A helical binder that settles against a β-sheet must cover exposed nonpolar side chains while finding partners for the polar groups it shields from water. The ApaG protein from Comamonadaceae poses this problem at a site where strands and loops mix valine, leucine and alanine with glutamine and histidine. The binder has 63 residues and meets the site with two helices. Every structure and binding outcome described here is a computational prediction, not a measurement.

Target sequence: MPQTPPPLSITVSVSFQSDSSQVERGDYRFSYRIRITNTATMAVQIVGRHWLIHNAHGEQQEVHGLGVVGQQPLLAVGETFEYTSGCHLSTATGTMQGRYLCVTETAEAFECPIPLFELNAQGHTTPTPVWPDEPADPAQRVLH

Starting binder: GPSPAEEERAEIDGYRRRLRAAEREDPDSPEARRLRRVIEMLMEEYRELFPEAAREEERGRRL

Backbone model:
């Protein structure tokens, strides 16, 4: 049983990218917008990310990367950072989950879990917002 | 343009410059300590993501 709440509050909005997908060839592209708020008592820097992605065939992808969208944001207490990225699946549905690699302003390293969320070509788990394209083609840059 | 490894190394080098500036002010400051940890974590990820580039750089430094 956890004794403390997680230091980062994370919410995710997913959108199926029909215009970028080739469904007839089993190529399903998704965008997701992640909103990260520092709910800890000190500044926290996001240094890296690890993702685990599953499709409906039971296949998995594991992604490790430095920062998020080319940055290592240092979030003051209460500060929010928001970014959009993408992935693709060979199936119409799947899941993503992962963790951010973080460091506090006092140099303590920790991992913050990213709650599992669903990818679904016929729906989504959250309302669909307007997604800014940053970078120019997030679904094609192997950003996760 | 620069390769992904070159881009990540340039970012790490930027942090090293910031660390040197922080150390000139106070080597025991919270910022210097945090920057050392950030550089450690970035280097660990860099070696994992780009092992050939990291080996080449390490080999060149030894000579």

Each variant is built on, and compared with, the best design so far, called the working design.

## p.Tyr15Phe

The predicted verdict on p.Tyr15Phe is that binding holds steady. In helix 1, Tyr15 packs against the target's loop residue Gln72 and hydrogen-bonds to it. Phenylalanine lacks the hydroxyl and loses that bond, but keeps the packing and reaches target Leu66, which may compensate. Tyrosine stays.

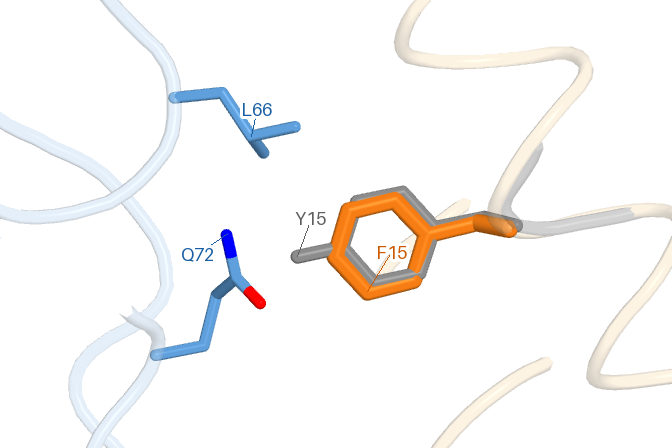
Binder p.Tyr15Phe near target Leu66 and Gln72, with the old side chain overlaid in gray, the new one in orange and target residues in blue. Only one of the repeated predictions is pictured each time, with dashes for its possible hydrogen bonds; the text follows the consensus of the predictions, so the two can differ.

## p.Leu42Ser/p.Leu49Glu

The p.Leu42Ser/p.Leu49Glu variant is predicted to bind the target far better. Both positions lie in helix 2. Ser42 keeps leucine's contact with target Leu66 and adds a hydrogen bond to Gln72, while Glu49 only grazes the target's His64, against which Leu49 packed. Binder Ile12 also gains contact with Leu66. A smaller residue at 42 may let the helices seat better, although the two effects cannot be separated here. Both mutations enter the working design.

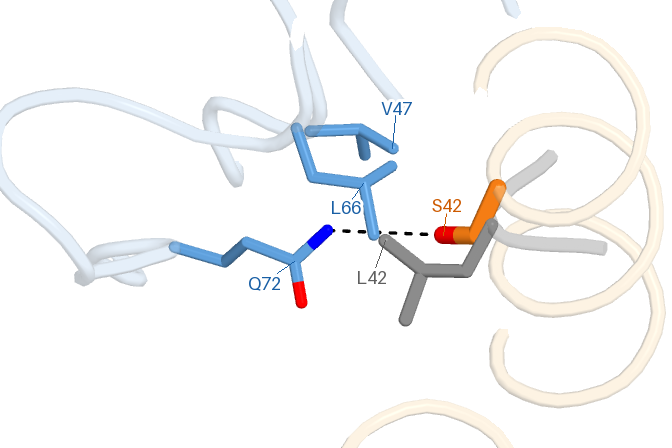
Binder p.Leu42Ser with target Val47, Leu66 and Gln72.

## p.Tyr15Glu

With p.Tyr15Glu, predicted association is favored over that of the working design. Tyr15 at this stage hydrogen-bonds to target Gln45 and Gln72; glutamate retains only the Gln72 bond, along with the packing there. Binder Ser42 loses its own bond to Gln72, and Arg34 gains contact with target Val103. A carboxylate is a good acceptor for a glutamine amide, which may explain an improvement despite fewer hydrogen bonds. Glu15 is carried forward.

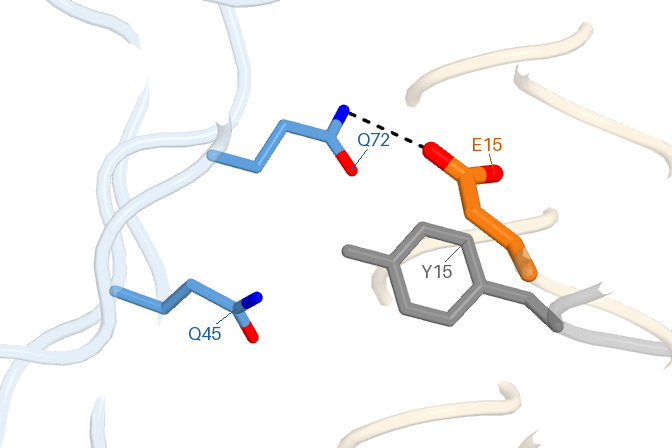
Binder p.Tyr15Glu with target Gln45 and Gln72.

## p.Met41Arg

Binding after p.Met41Arg is predicted to be weaker. From helix 2, Met41 covers the target's Val47, Leu101 and Ala109, whereas arginine retains only Ala109. A charged guanidinium is costly to remove from water and probably suits this nonpolar patch poorly. Methionine stays.

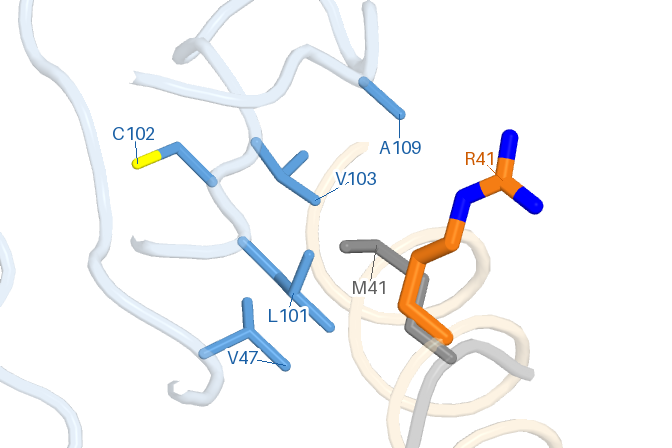
Binder p.Met41Arg with target Val47, Leu101 and Ala109.

## p.Ser42Phe/p.Glu49Lys

On the predictions, p.Ser42Phe/p.Glu49Lys counts as a heavy loss for binding. Phe42 adds target Leu101 to the Leu66 contact, while Lys49 scarcely reaches His64, against which Glu49 now packs. Binder Ile12, Arg34 and Glu45 each lose a packing contact. The ring may wedge the surfaces apart, though lysine could share the blame. Neither mutation is kept.

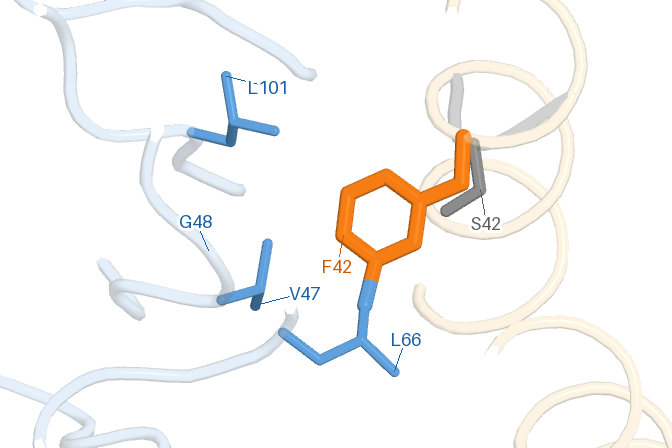
Binder p.Ser42Phe, old and new overlaid, with target Val47, Leu66 and Leu101.

## p.Glu45Asp/p.Glu49Arg

The paired change p.Glu45Asp/p.Glu49Arg is computed to be neutral for binding. Glu45, in helix 2, hydrogen-bonds to target His50 and packs against it and Leu101; the shorter aspartate makes only glancing contacts. Arg49 keeps the packing against target His64 and adds a hydrogen bond to its backbone. Loss and gain may cancel, or both may be minor. The working design stands.

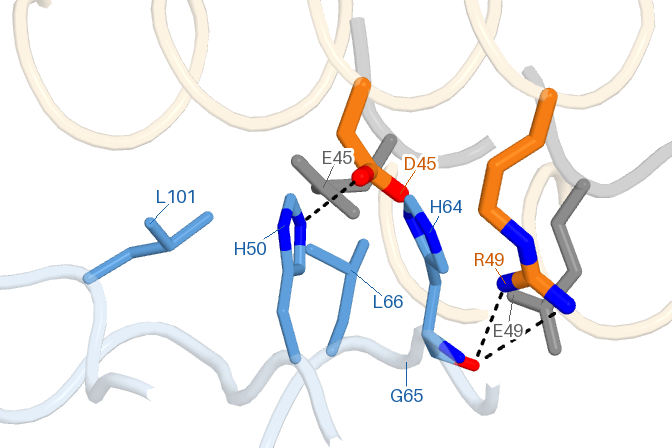
Binder p.Glu45Asp/p.Glu49Arg with target His50, His64 and Leu101.

## p.Met41Ser

For p.Met41Ser, the modelled verdict is little change in binding. Serine gives up methionine's packing against target Val47, Leu101 and Ala109, though binder Glu11 and Val38 gain contacts with Leu66 and Val103, respectively. Taken with the arginine result, this suggests that leaving the patch partly uncovered costs less than placing a bulky charge on it. Met41 remains.

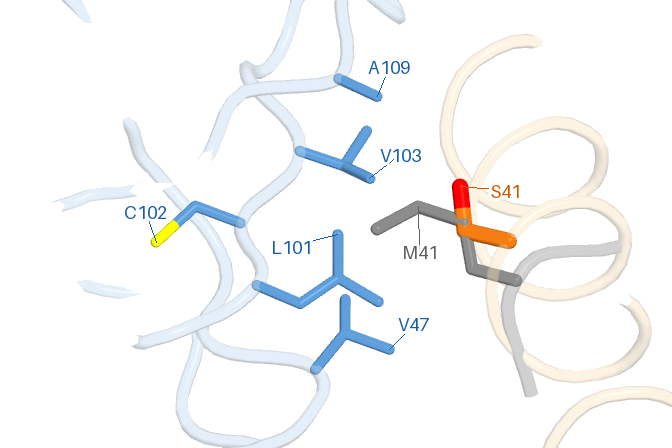
Binder p.Met41Ser with target Val47, Leu101, Val103 and Ala109.

## p.Arg33Thr

The p.Arg33Thr variant is expected to bind about as well as the working design. Either side chain at this helix 2 position merely brushes target Ala107, so length and charge seem to matter little. Arginine stays.

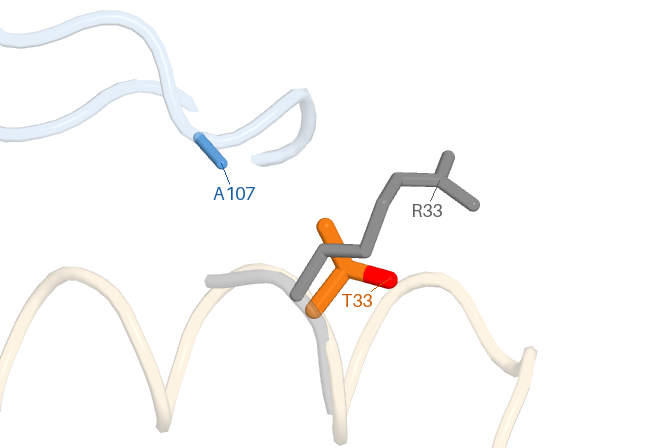
Binder p.Arg33Thr with target Ala107.

## p.Val38Ile/p.Glu49Ile

For the binder carrying p.Val38Ile/p.Glu49Ile, modelled association is disfavored relative to the working design. Val38, in helix 2, rests on target Val47, and isoleucine's extra carbon extends the contact to Gln45 and Val103. Ile49 packs against target His64 as glutamate does, but binder Glu45 loses touch with Leu101. Crowding at 38 is one possible cause, although neither mutation is tested alone. Both are discarded.

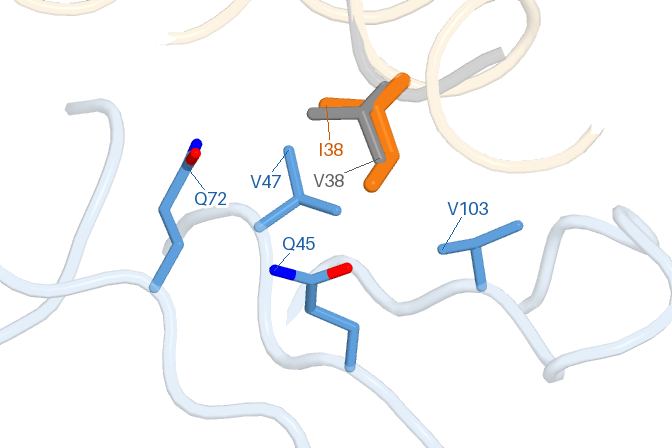
Binder p.Val38Ile with target Gln45, Val47 and Val103.

## p.Glu8Met

Predicted binding after p.Glu8Met is much stronger. In helix 1, Glu8 packs against target Leu66 and hydrogen-bonds to its backbone. Methionine gives up the bond and keeps the packing. Elsewhere, binder Glu11 meets Leu66, Met41 reaches Cys102, and Glu49 forms a hydrogen bond to His64. A flexible nonpolar chain probably covers leucine better than a carboxylate that must shed water to do so. Met8 joins the working design.

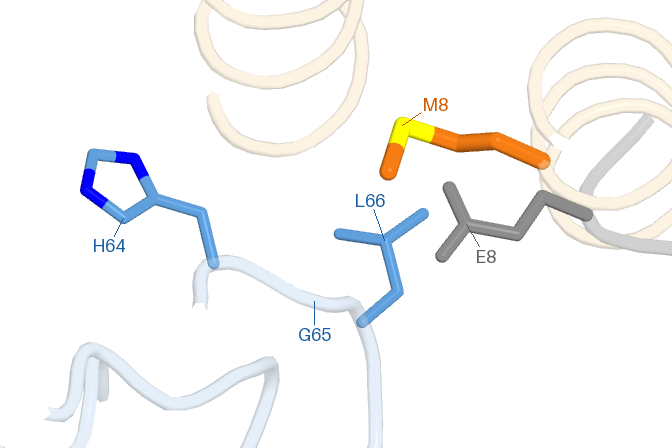
Binder p.Glu8Met with target His64, Gly65 and Leu66.

## p.Pro30Lys

The predictions make p.Pro30Lys a draw for binding. Pro30, in helix 2, lies at the fringe of the interface near the target's loop residue Glu105. Lysine could in principle form a salt bridge there, but it too makes only marginal contact. Proline is retained.

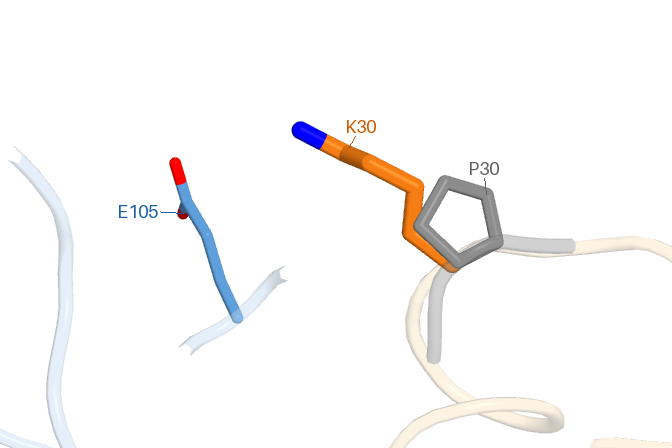
Binder p.Pro30Lys with target Glu105.

## p.Ser42Glu

The change p.Ser42Glu is computed to be strongly destabilizing for binding. Glutamate keeps serine's contact with target Leu66, reaches Val47 and hydrogen-bonds to Gln72. However, binder Glu15 loses its bond to Gln72, Glu49 its bond to His64, and Glu11 its contact with Leu66. The larger, charged group appears to gain contacts at its neighbors' expense. With the leucine and phenylalanine results, this suggests that position 42 has little room. Serine stays.

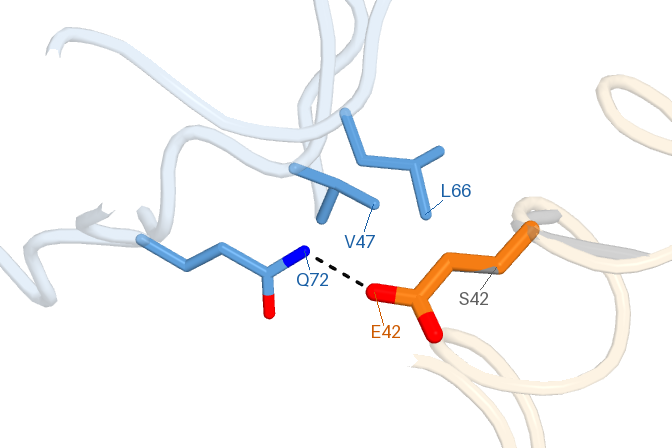
Binder p.Ser42Glu with target Val47, Leu66 and Gln72.

## p.Arg34Phe

The computed verdict on p.Arg34Phe is that binding worsens sharply. Arg34, in helix 2, hydrogen-bonds to target Gln45 and packs against Leu74 and Val103, using both its polar tip and its aliphatic stem. A rigid phenyl ring offers no such bond, which may contribute, but the variant yields no reliable bound structure to inspect. Arginine is kept.

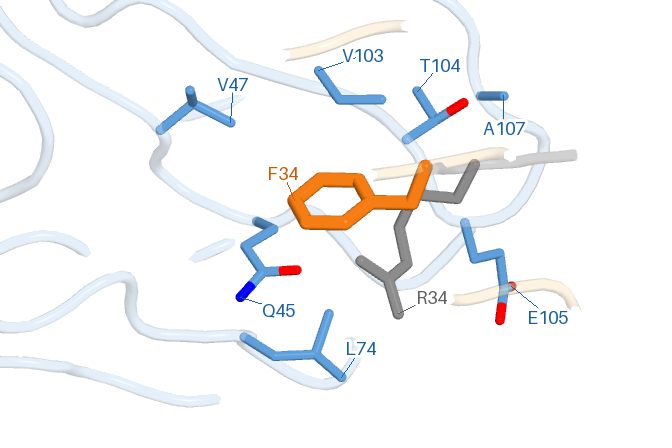
Binder p.Arg34Phe with target Gln45, Leu74 and Val103.

## p.Glu11Asp

The p.Glu11Asp variant binds about equally well in the prediction. Both acids pack against target Leu66 from helix 1, so the contact evidently survives the loss of one methylene. Glu11 remains.

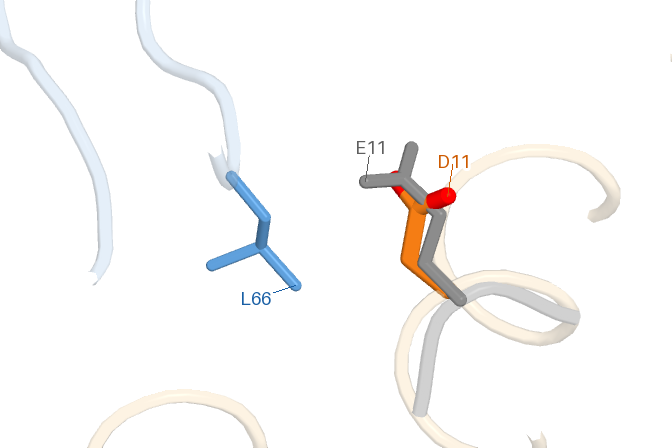
Binder p.Glu11Asp with target Leu66.

## p.Ile12Trp/p.Arg18Gln

With p.Ile12Trp/p.Arg18Gln, predicted association is strongly disfavored. In helix 1, Ile12 packs against target Leu66 and Arg18 hydrogen-bonds to Gln72; neither replacement holds a stable contact. Their neighbors rearrange, with binder Glu15 trading Gln72 for Gln45 as its bonding partner and Glu11 leaving Leu66 for the Gln72 backbone. Tryptophan may be too large, glutamine too short, or both. The pair is discarded.

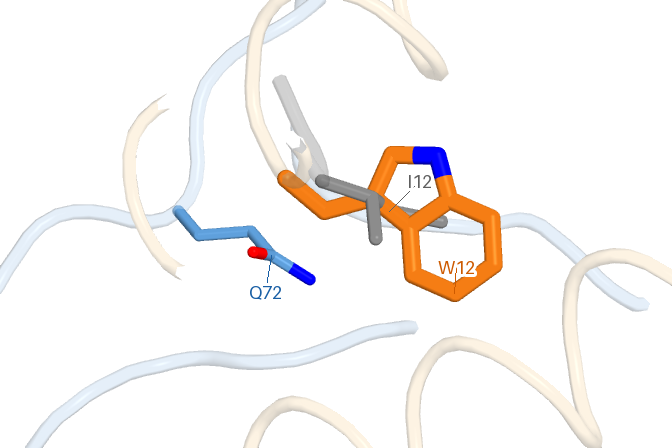
Binder p.Ile12Trp, old and new overlaid, with target Gln72.

## p.Glu49Asp

Binding after p.Glu49Asp is predicted to be essentially the same. The shorter acid preserves both the hydrogen bond and the packing with target His64, suggesting some slack in the geometry. The working design keeps Glu49.

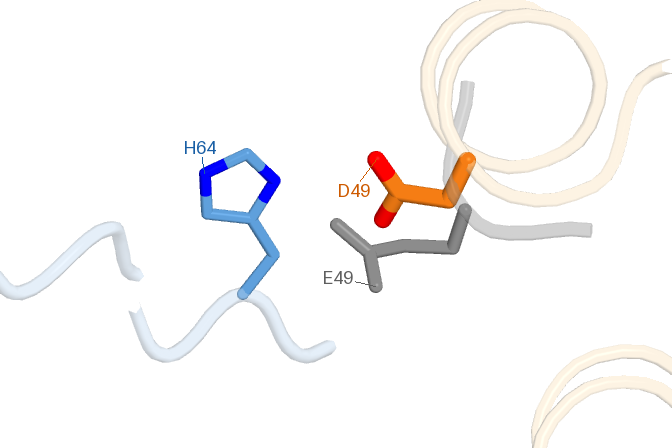
Binder p.Glu49Asp with target His64.

## p.Leu35Gln

By prediction, p.Leu35Gln neither helps nor harms binding appreciably. Leu35, in helix 2, only skims target Gln45, and glutamine comes no closer to engaging it, although two amides can hydrogen-bond. Leucine stays.

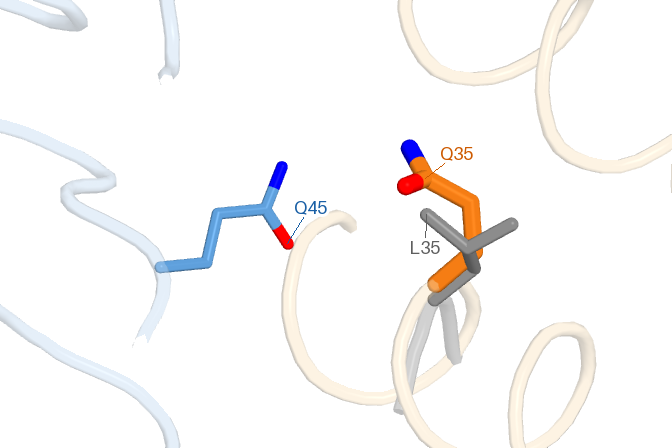
Binder p.Leu35Gln with target Gln45.

## p.Glu49Leu

The change p.Glu49Leu is modelled as neutral for binding. Leucine packs against target His64 but cannot hydrogen-bond to it, so glutamate's bond seems to be worth little. Because this restores the starting residue, it also points to Ser42 as the likelier source of the earlier joint gain, though the background has since changed. Glu49 is retained.

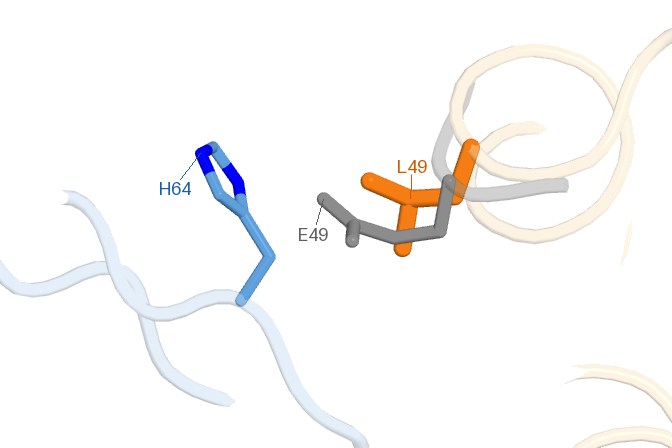
Binder p.Glu49Leu with target His64.

## p.Arg34Tyr

For p.Arg34Tyr, the predicted verdict is much poorer binding. As with phenylalanine, no dependable bound structure emerges. A hydroxyl on the ring does not replace arginine's combination of bonding to target Gln45 and packing against Leu74 and Val103, suggesting that flexibility, reach or charge is needed. Arg34 stays.

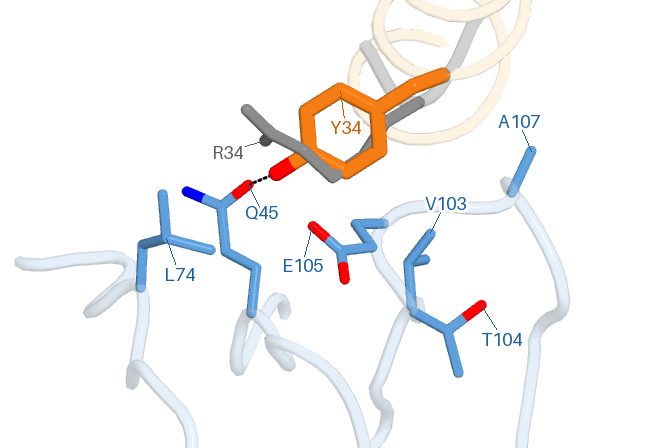
Binder p.Arg34Tyr with target Gln45, Leu74 and Val103.

## What the target asks of a binder

The best design carries p.Glu8Met/p.Tyr15Glu/p.Leu42Ser/p.Leu49Glu. It is predicted to bind far better than the starting binder, and its interface is modelled with confidence.

Final binder: GPSPAEEMRAEIDGERRRLRAAEREDPDSPEARRLRRVIEMSMEEYREEFPEAAREEERGRRL

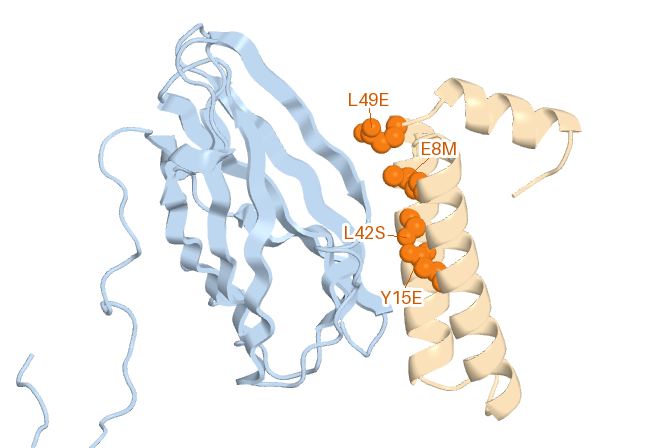
The final complex, with the target in pale blue, the binder in pale orange and side chains that differ from the start as orange spheres.

The predictions favor nonpolar cover for target Leu66, supplied by binder Met8 and Ile12, with a small serine at 42 alongside. At target Gln72 they favor hydrogen-bonding partners, namely binder Glu15 and Arg18, although Ile12 and Arg18 are only tested together. At 34 they favor arginine, which bonds to target Gln45 while lying against Leu74 and Val103.

Binder Arg37, Val38 and Met41 cover the nonpolar strand surface formed by target Val47, Leu101, Val103, Ala107 and Ala109, and Glu45 packs against Leu66 and Leu101. Position 41 tolerates serine, position 11 takes either acid, and position 49 accepts an acid or leucine against target His64. The peripheral positions 30, 33 and 35 are indifferent to the substitutions tried.

The predictions argue against aromatic rings at 34, arginine at 41 and glutamate at 42, and, less certainly because the evidence comes from paired mutations, against added bulk at 12, 38 or 42. Across this site, they favor a side chain that fits and preserves its neighbors' interactions over one that simply makes more contacts of its own.